Substitutions in a minibinder against a phage tail protein

The target, a phage tail protein from Lactobacillaceae: MTVKKATDKFEFGGLQLDLKLTGSSVLNIEKRLGKSMMSLFMSADGGMKLPPLNEMLIVLQGANQTHGITDDKIIKAFDKYYEAGNVPMDLFSVLTDLFQESGFFGKTDSASKTTTESEPTLDSEPANTDSKL

The starting binder, 94 residues long: PSEEEVAQYLIRKMEASSARIEALFKEVAQKKMGGDDTVDEAELERLRSEYLSYKRQFRRFFRKYHEPATLRRVAYARNLLRSYFNLLILVINQ

Folding the sequences together gives this model.
């Protein structure tokens, strides 16, 4: 039996989020962003960039499967997340892990799937160890 | 070597690897804009091997050392490395 990673559980500023990228969630997120998911992480010169916080929160809200989580709740949860010592880089890492694990951006060679045994807390770190440090 | 010396070394190495990952990301992104889907496979494999090696070194570091501020610094560099590597793989598969 293949272990299917249907959602990533993520405690975010007191909210219990279940993160999953589906085709419909991606379409809605891209509609709100006004641009493709991949372009979030690309600077104009073709390098990598940390997306603006508002864009990361749009992705987080749109990927969440838990009912009743509004934009206002996400914004308030970020204040608590930040006050707990987290920084935007931590959210960035959660999102890049989500994108990799979802397989949405193409068929990965299973590098993430075949390497799950080597990371001490990798698969759960963004969801379970938001400030594990 | 002291915990701080080991941490500084590991951080410096992971940051250097992250910078090379971003350089390859730029190369791949630029080539794909021009219709070229080829990838410098030798560099990709070197970066993948480094990434796996630093994952192991990070795990050993966290098992052995306990100073919270130092652990946070090392974890930040590891998180950056992981995020950059994930993005590299995503752009290659785009």
């Amino acid at each position: 039996m293949t272990v299917k990673k249907a959602t990533d559980k993520f405690e975010f500023g007191g909210l219990q989020l279940d993160l999953k990228l589906t085709g419909s969630s991606v379409l809605n997120i891209e509609k709100r962003l006004g641009k493709s998911m991949m372009s979030l992480f690309m600077s104009a010169d073709g390098g990598m960039k940390l997306p603006p916080l508002n864009e990361m929160l749009i992705v987080l809200q749109g990927a969440n499967q838990t009912h009743g989580i509004t934009d206002d709740k996400i914004i308030k949860a970020f204040d608590k997340y930040y006050e707990a010592g987290n920084v935007p880089m931590d959210l960035f890492s959660v999102l890049t892990d989500l994108f990799q694990e979802s397989g949405f951006f193409g068929k990965t060679d299973s590098a993430s799937k075949t390497t799950t045994e080597s990371e001490p807390t990798l698969d759960s770190e963004p969801a379970n160890t938001d400030s594990k440090l | 070597p002291s915990e701080e010396e080991v941490a500084q070394y590991l951080i410096r190495k992971m940051e250097a690897s992250s910078a090379r990952i971003e350089a390859l990301f730029k190369e791949v992104a630029q080539k794909k804009m021009g219709g070229d889907d080829t990838v410098d496979e030798a560099e990709l494999e070197r970066l993948r091997s480094e990434y796996l090696s630093y994952k192991r070194q990070f795990r050993r570091f966290f098992r052995k050392y306990h100073e919270p501020a130092t652990l946070r610094r090392v974890a930040y560099a590891r998180n950056l490395l992981r995020s950059y590597f994930n993005l590299l793989i995503l752009v290659i598969n785009q």

The site centres on a hydrophobic patch of target Met38, Phe41, Met48 and Phe92, bordered by Asp45, Ser93, Thr96 and Asp97. The binder lays its first and third helices against it. Every structure and outcome here comes from prediction, with nothing measured. Each candidate is compared with the template, meaning the best design so far, and a substitution is carried forward only where stated.

1. Where does a candidate with tyrosine in place of Leu87 land relative to the template? Below it, by prediction. From the binder's third helix, Leu87 nestles among target Phe41, Met48, Phe92 and Thr96. The tyrosine version yields no reliable model of the complex, so we can only infer that a larger ring with a polar tip fits this greasy pocket poorly.

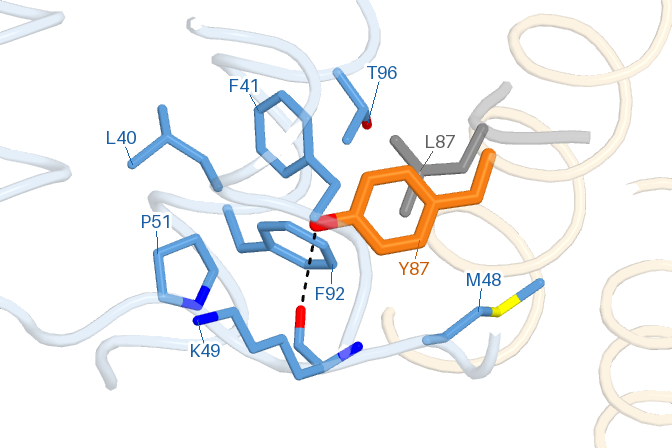
Tyrosine (orange) in place of Leu87 (gray), with target residues including Phe41, Met48, Phe92 and Thr96 in blue. Here and below, any dashes link polar atoms that lie close in one sampled model; the text follows the consensus of the predictions, so the two can differ.

2. Could valine in place of Phe25 boost affinity for the target? No, it is predicted to reduce binding. Phe25, on the first helix, lies across target Met38, Met42, Gly47 and Met48. With valine the binder cannot be placed with confidence; presumably the short side chain cannot cover the methionines as a broad ring does.

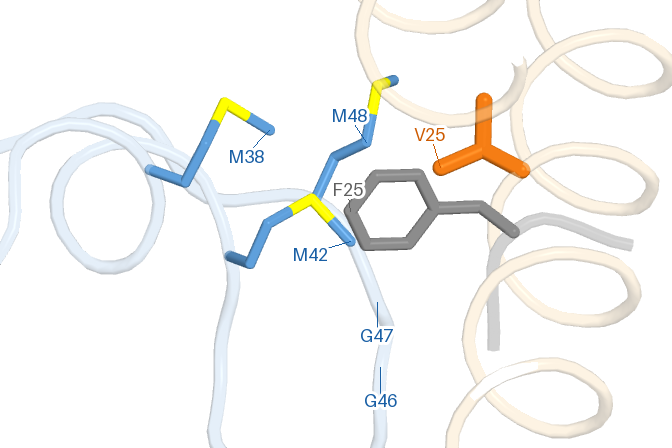
Valine in place of Phe25, with target Met38, Met42, Gly47 and Met48.

3. With serine in place of Gln94, would the complex be more or less stable? About equally stable, as modelled. The binder's last residue only grazes target Met38 and Phe105. Serine makes no lasting contact and the pose shifts, but there seems to be little to lose here.

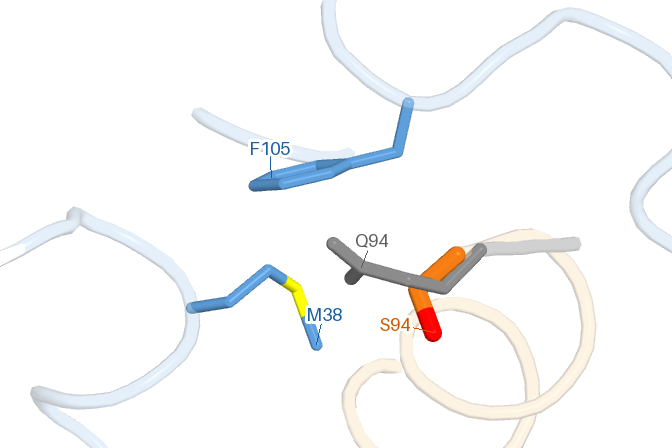
Serine in place of Gln94, with target Met38 and Phe105.

4. Would you expect methionine in place of Phe62 to destabilise the complex? No, predicted stability stays the same. Phe62, on the second helix, rests on target Leu133, and methionine lets that contact go. As the binder shifts, its Asn86, Ile89 and Leu90 settle against target Thr96, Gln100 and Phe99 respectively, which may compensate.

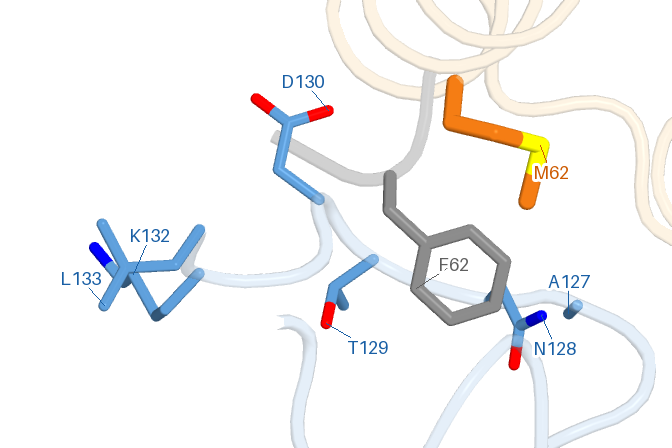
Methionine in place of Phe62, with target Asp130, Lys132 and Leu133.

5. Does lysine in place of Arg82 improve binding? Yes, the predicted improvement is large, and this candidate becomes the template. Arg82, on the third helix, forms a salt bridge with target Asp97. Lysine keeps the bridge, lies against that aspartate and hydrogen-bonds to target Ser93. In the shifted pose, binder Ser83 gives up its own bond to Ser93, while binder Asn79 and Asn86 meet target Ser93 and Thr96. The slimmer cation may let the helix seat more closely.

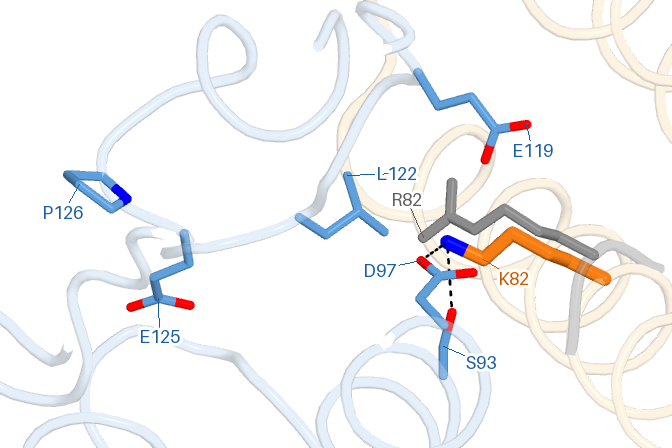
Lysine in place of Arg82, with target Ser93, Asp97 and Glu119.

6. Where does isoleucine in place of Asn79 stand against the template? On par, in the prediction. This third-helix asparagine hydrogen-bonds to target Asp90 and touches Ser93, whereas isoleucine leans on target Met89. Contacts also come and go elsewhere, and the exchange of polar for hydrophobic contact appears to be an even one.

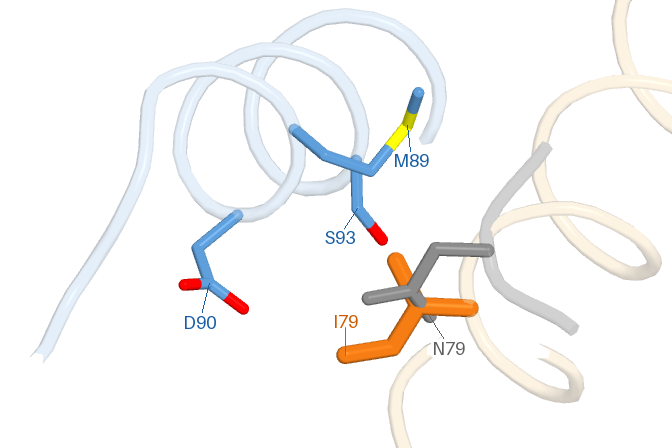
Isoleucine in place of Asn79, with target Met89, Asp90 and Ser93.

7. Could isoleucine in place of Glu22 strengthen the binder's hold? No, binding is expected to stay level. Glu22, on the first helix, touches target Gly47 and hydrogen-bonds to the backbone of Met48. Isoleucine cannot make that bond but sits against Met48. The pose shifts, with the first helix gaining contacts at target Asp45 and Gly46 and the third losing some, changes that plausibly cancel.

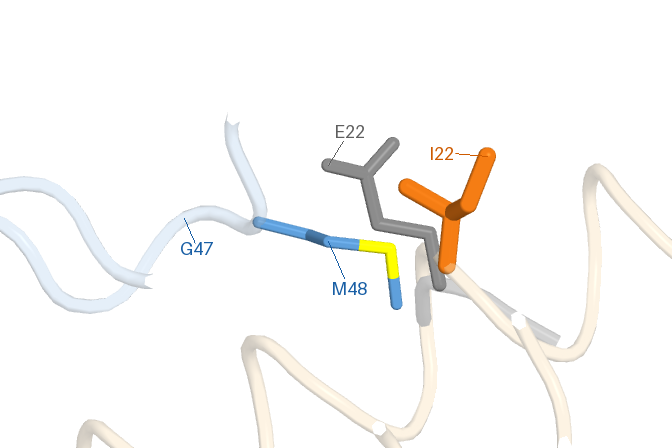
Isoleucine in place of Glu22, with target Gly47 and Met48.

8. If valine goes in place of Phe58, is the complex more or less stable? Less stable, as computed. Phe58, on the second helix, contacts target Leu133; valine finds no steady partner, and the pose moves. Losing a Leu133 contact is harmless at position 62, so that alone is a weak explanation. The ring may also support the binder's own fold.

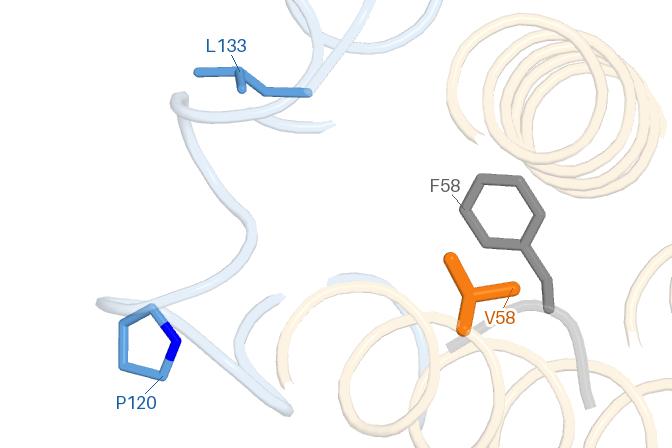
Valine in place of Phe58, with target Pro120 and Leu133.

9. Would you expect tyrosine in place of Arg78 to destabilise the complex? Yes, it is predicted to do so. In this template Arg78 reaches from the third helix to form a salt bridge with target Glu119, which neutral tyrosine cannot replace. The binder shifts, its Asn86 and Asn93 losing their packing against target Thr96 and Gly106. The missing charge pair is a likely cause.

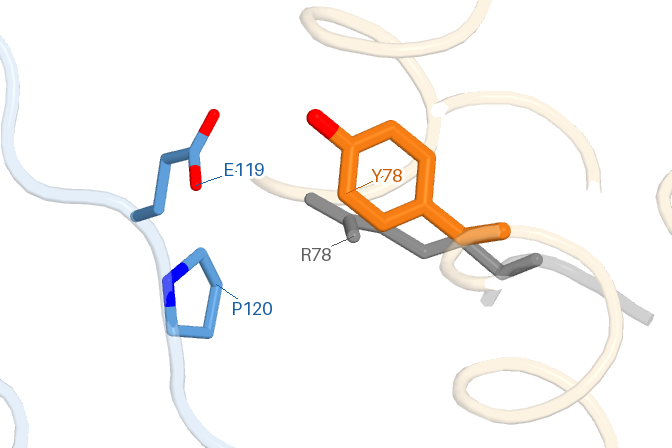
Tyrosine in place of Arg78, with target Glu119 and Pro120.

10. Does serine in place of Ile89 represent an improvement? No, predicted binding is neither better nor worse. Ile89, on the third helix, lies against target Gln100 and Thr108, and serine holds neither. The pose adjusts, with gains and losses elsewhere. Hydrophobic contact with these polar residues perhaps contributes little.

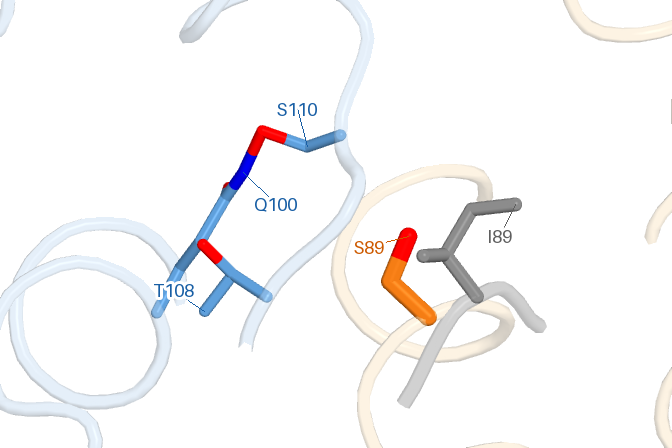
Serine in place of Ile89, with target Gln100, Thr108 and Ser110.

11. Where does lysine in place of Arg78 land relative to the template? Below it, according to the prediction. The positive charge survives, but the salt bridge moves from target Glu119 to Glu125. Charge alone therefore seems insufficient on this template, and arginine's reach or its particular partner may matter.

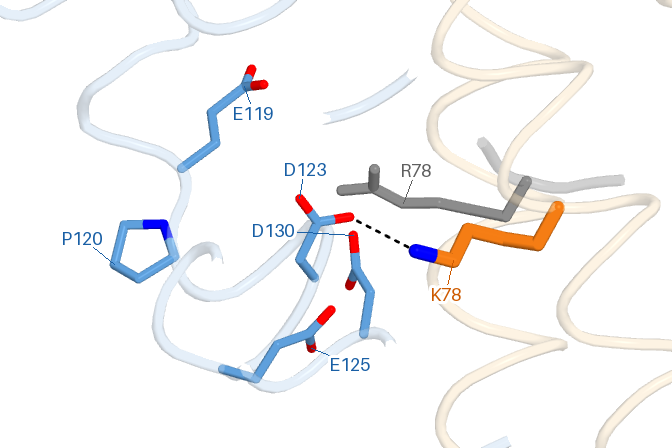
Lysine in place of Arg78, with target Glu119, Asp123 and Glu125.

12. Could lysine in place of Ala75 boost affinity? Yes, it is predicted to, and the new template carries both Lys75 and Lys82. Ala75, on the third helix, touches target Leu122, while lysine only brushes target Asn86 and Asp90. In the altered pose, binder Ile89 meets target Asp109, and Lys82 loses its hydrogen bond to target Ser93. These contacts do not clearly explain the gain, though attraction to the acidic Asp90 may help.

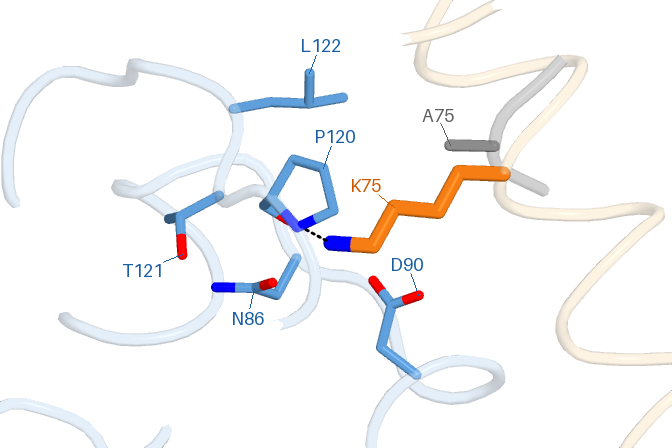
Lysine in place of Ala75, with target Asn86, Asp90 and Leu122.

13. With tyrosine in place of Arg78 on this new template, would the complex be more or less stable? About equally stable, as modelled. Here neither arginine nor tyrosine keeps a steady hold on the target. The contrast with candidate 9 suggests that the substitution is costly when there is a salt bridge to break.

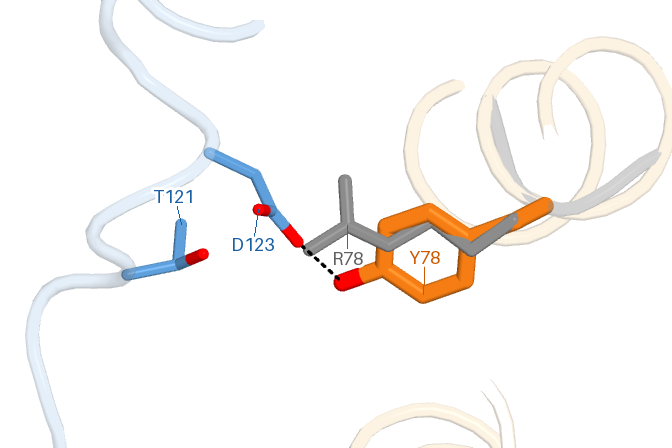
Tyrosine in place of Arg78, with the old binder laid onto the new pose, beside target Thr121 and Asp123.

14. Would you expect glutamine in place of Leu80 to destabilise the complex? No, it is predicted to stabilise it, and Gln80 joins the template. Both side chains rest on target Met89 from the third helix, and binder Asn86 gains a hydrogen bond to target Thr96. Glutamine may preserve the packing while better suiting a partly exposed edge.

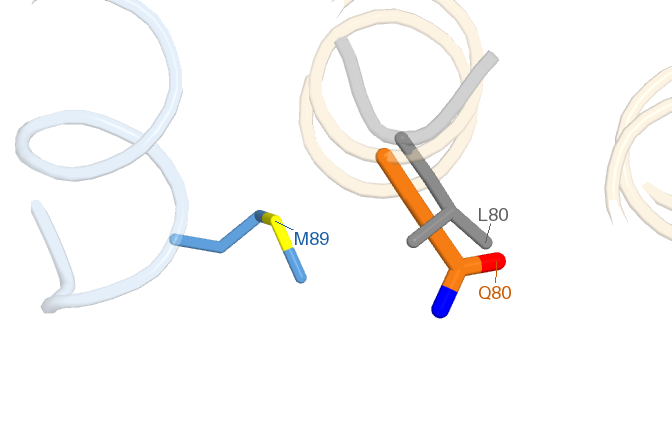
Glutamine in place of Leu80, with target Met89.

15. Does lysine in place of Arg63 improve binding? No, computed binding is about the same. Neither side chain engages the target from this second-helix position. Elsewhere, binder Ser83 gains a hydrogen bond to the backbone of target Ser93, and binder Glu22 loses its bond to target Met48, apparently a fair trade.

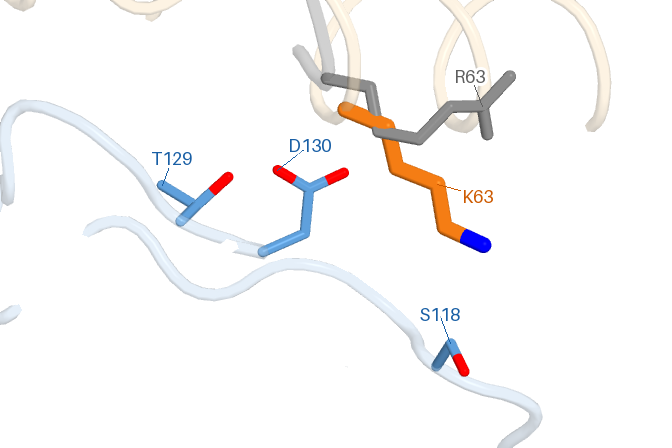
Lysine in place of Arg63, with target Ser118, Thr129 and Asp130.

16. Where does phenylalanine in place of Glu22 land relative to the template? Far below it, by prediction. The ring still touches target Met48 but gives up the backbone hydrogen bond and the contact with Gly47. Isoleucine loses these too, at no evident cost on an earlier template, so the ring's bulk beside this target loop is the likelier problem.

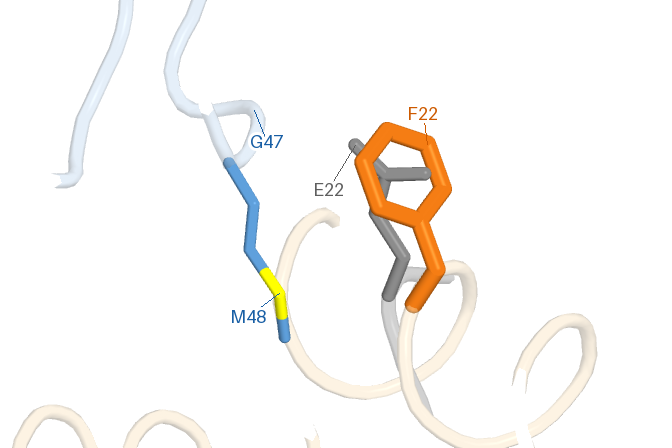
Phenylalanine in place of Glu22, with target Gly47 and Met48.

The best design overall is candidate 14, which carries Lys75, Gln80 and Lys82. It is predicted to bind far better than the start, with a confidently modelled interface.

Its sequence: PSEEEVAQYLIRKMEASSARIEALFKEVAQKKMGGDDTVDEAELERLRSEYLSYKRQFRRFFRKYHEPATLRRVKYARNQLKSYFNLLILVINQ

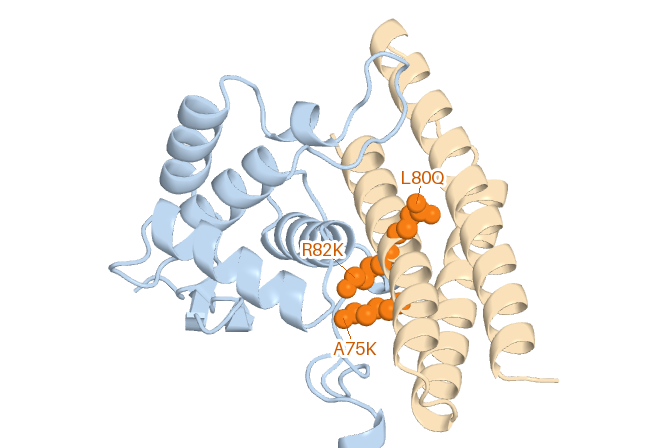
The whole final complex, with the target pale blue, the binder pale orange, and binder Lys75, Gln80 and Lys82 as orange spheres.

What, then, does this target want from a binder? The predictions favor a hydrophobic centre, with binder Leu87 among target Phe41, Met48 and Phe92, and binder Phe25 across target Met42 and Met48. Along the third helix they favor polar side chains: lysine at 82 paired with target Asp97, lysine at 75 near target Asp90, and glutamine at 80 against target Met89. They also favor keeping binder Phe58, and Arg78 where it reaches target Glu119, as it does in the final model.

Binder positions 62, 63, 79, 89 and 94 tolerate the substitutions tried, and position 22 accepts glutamate or isoleucine. The predictions argue against shrinking Phe25 or Phe58 to valine, putting tyrosine at 87 and, most strongly, putting phenylalanine at 22.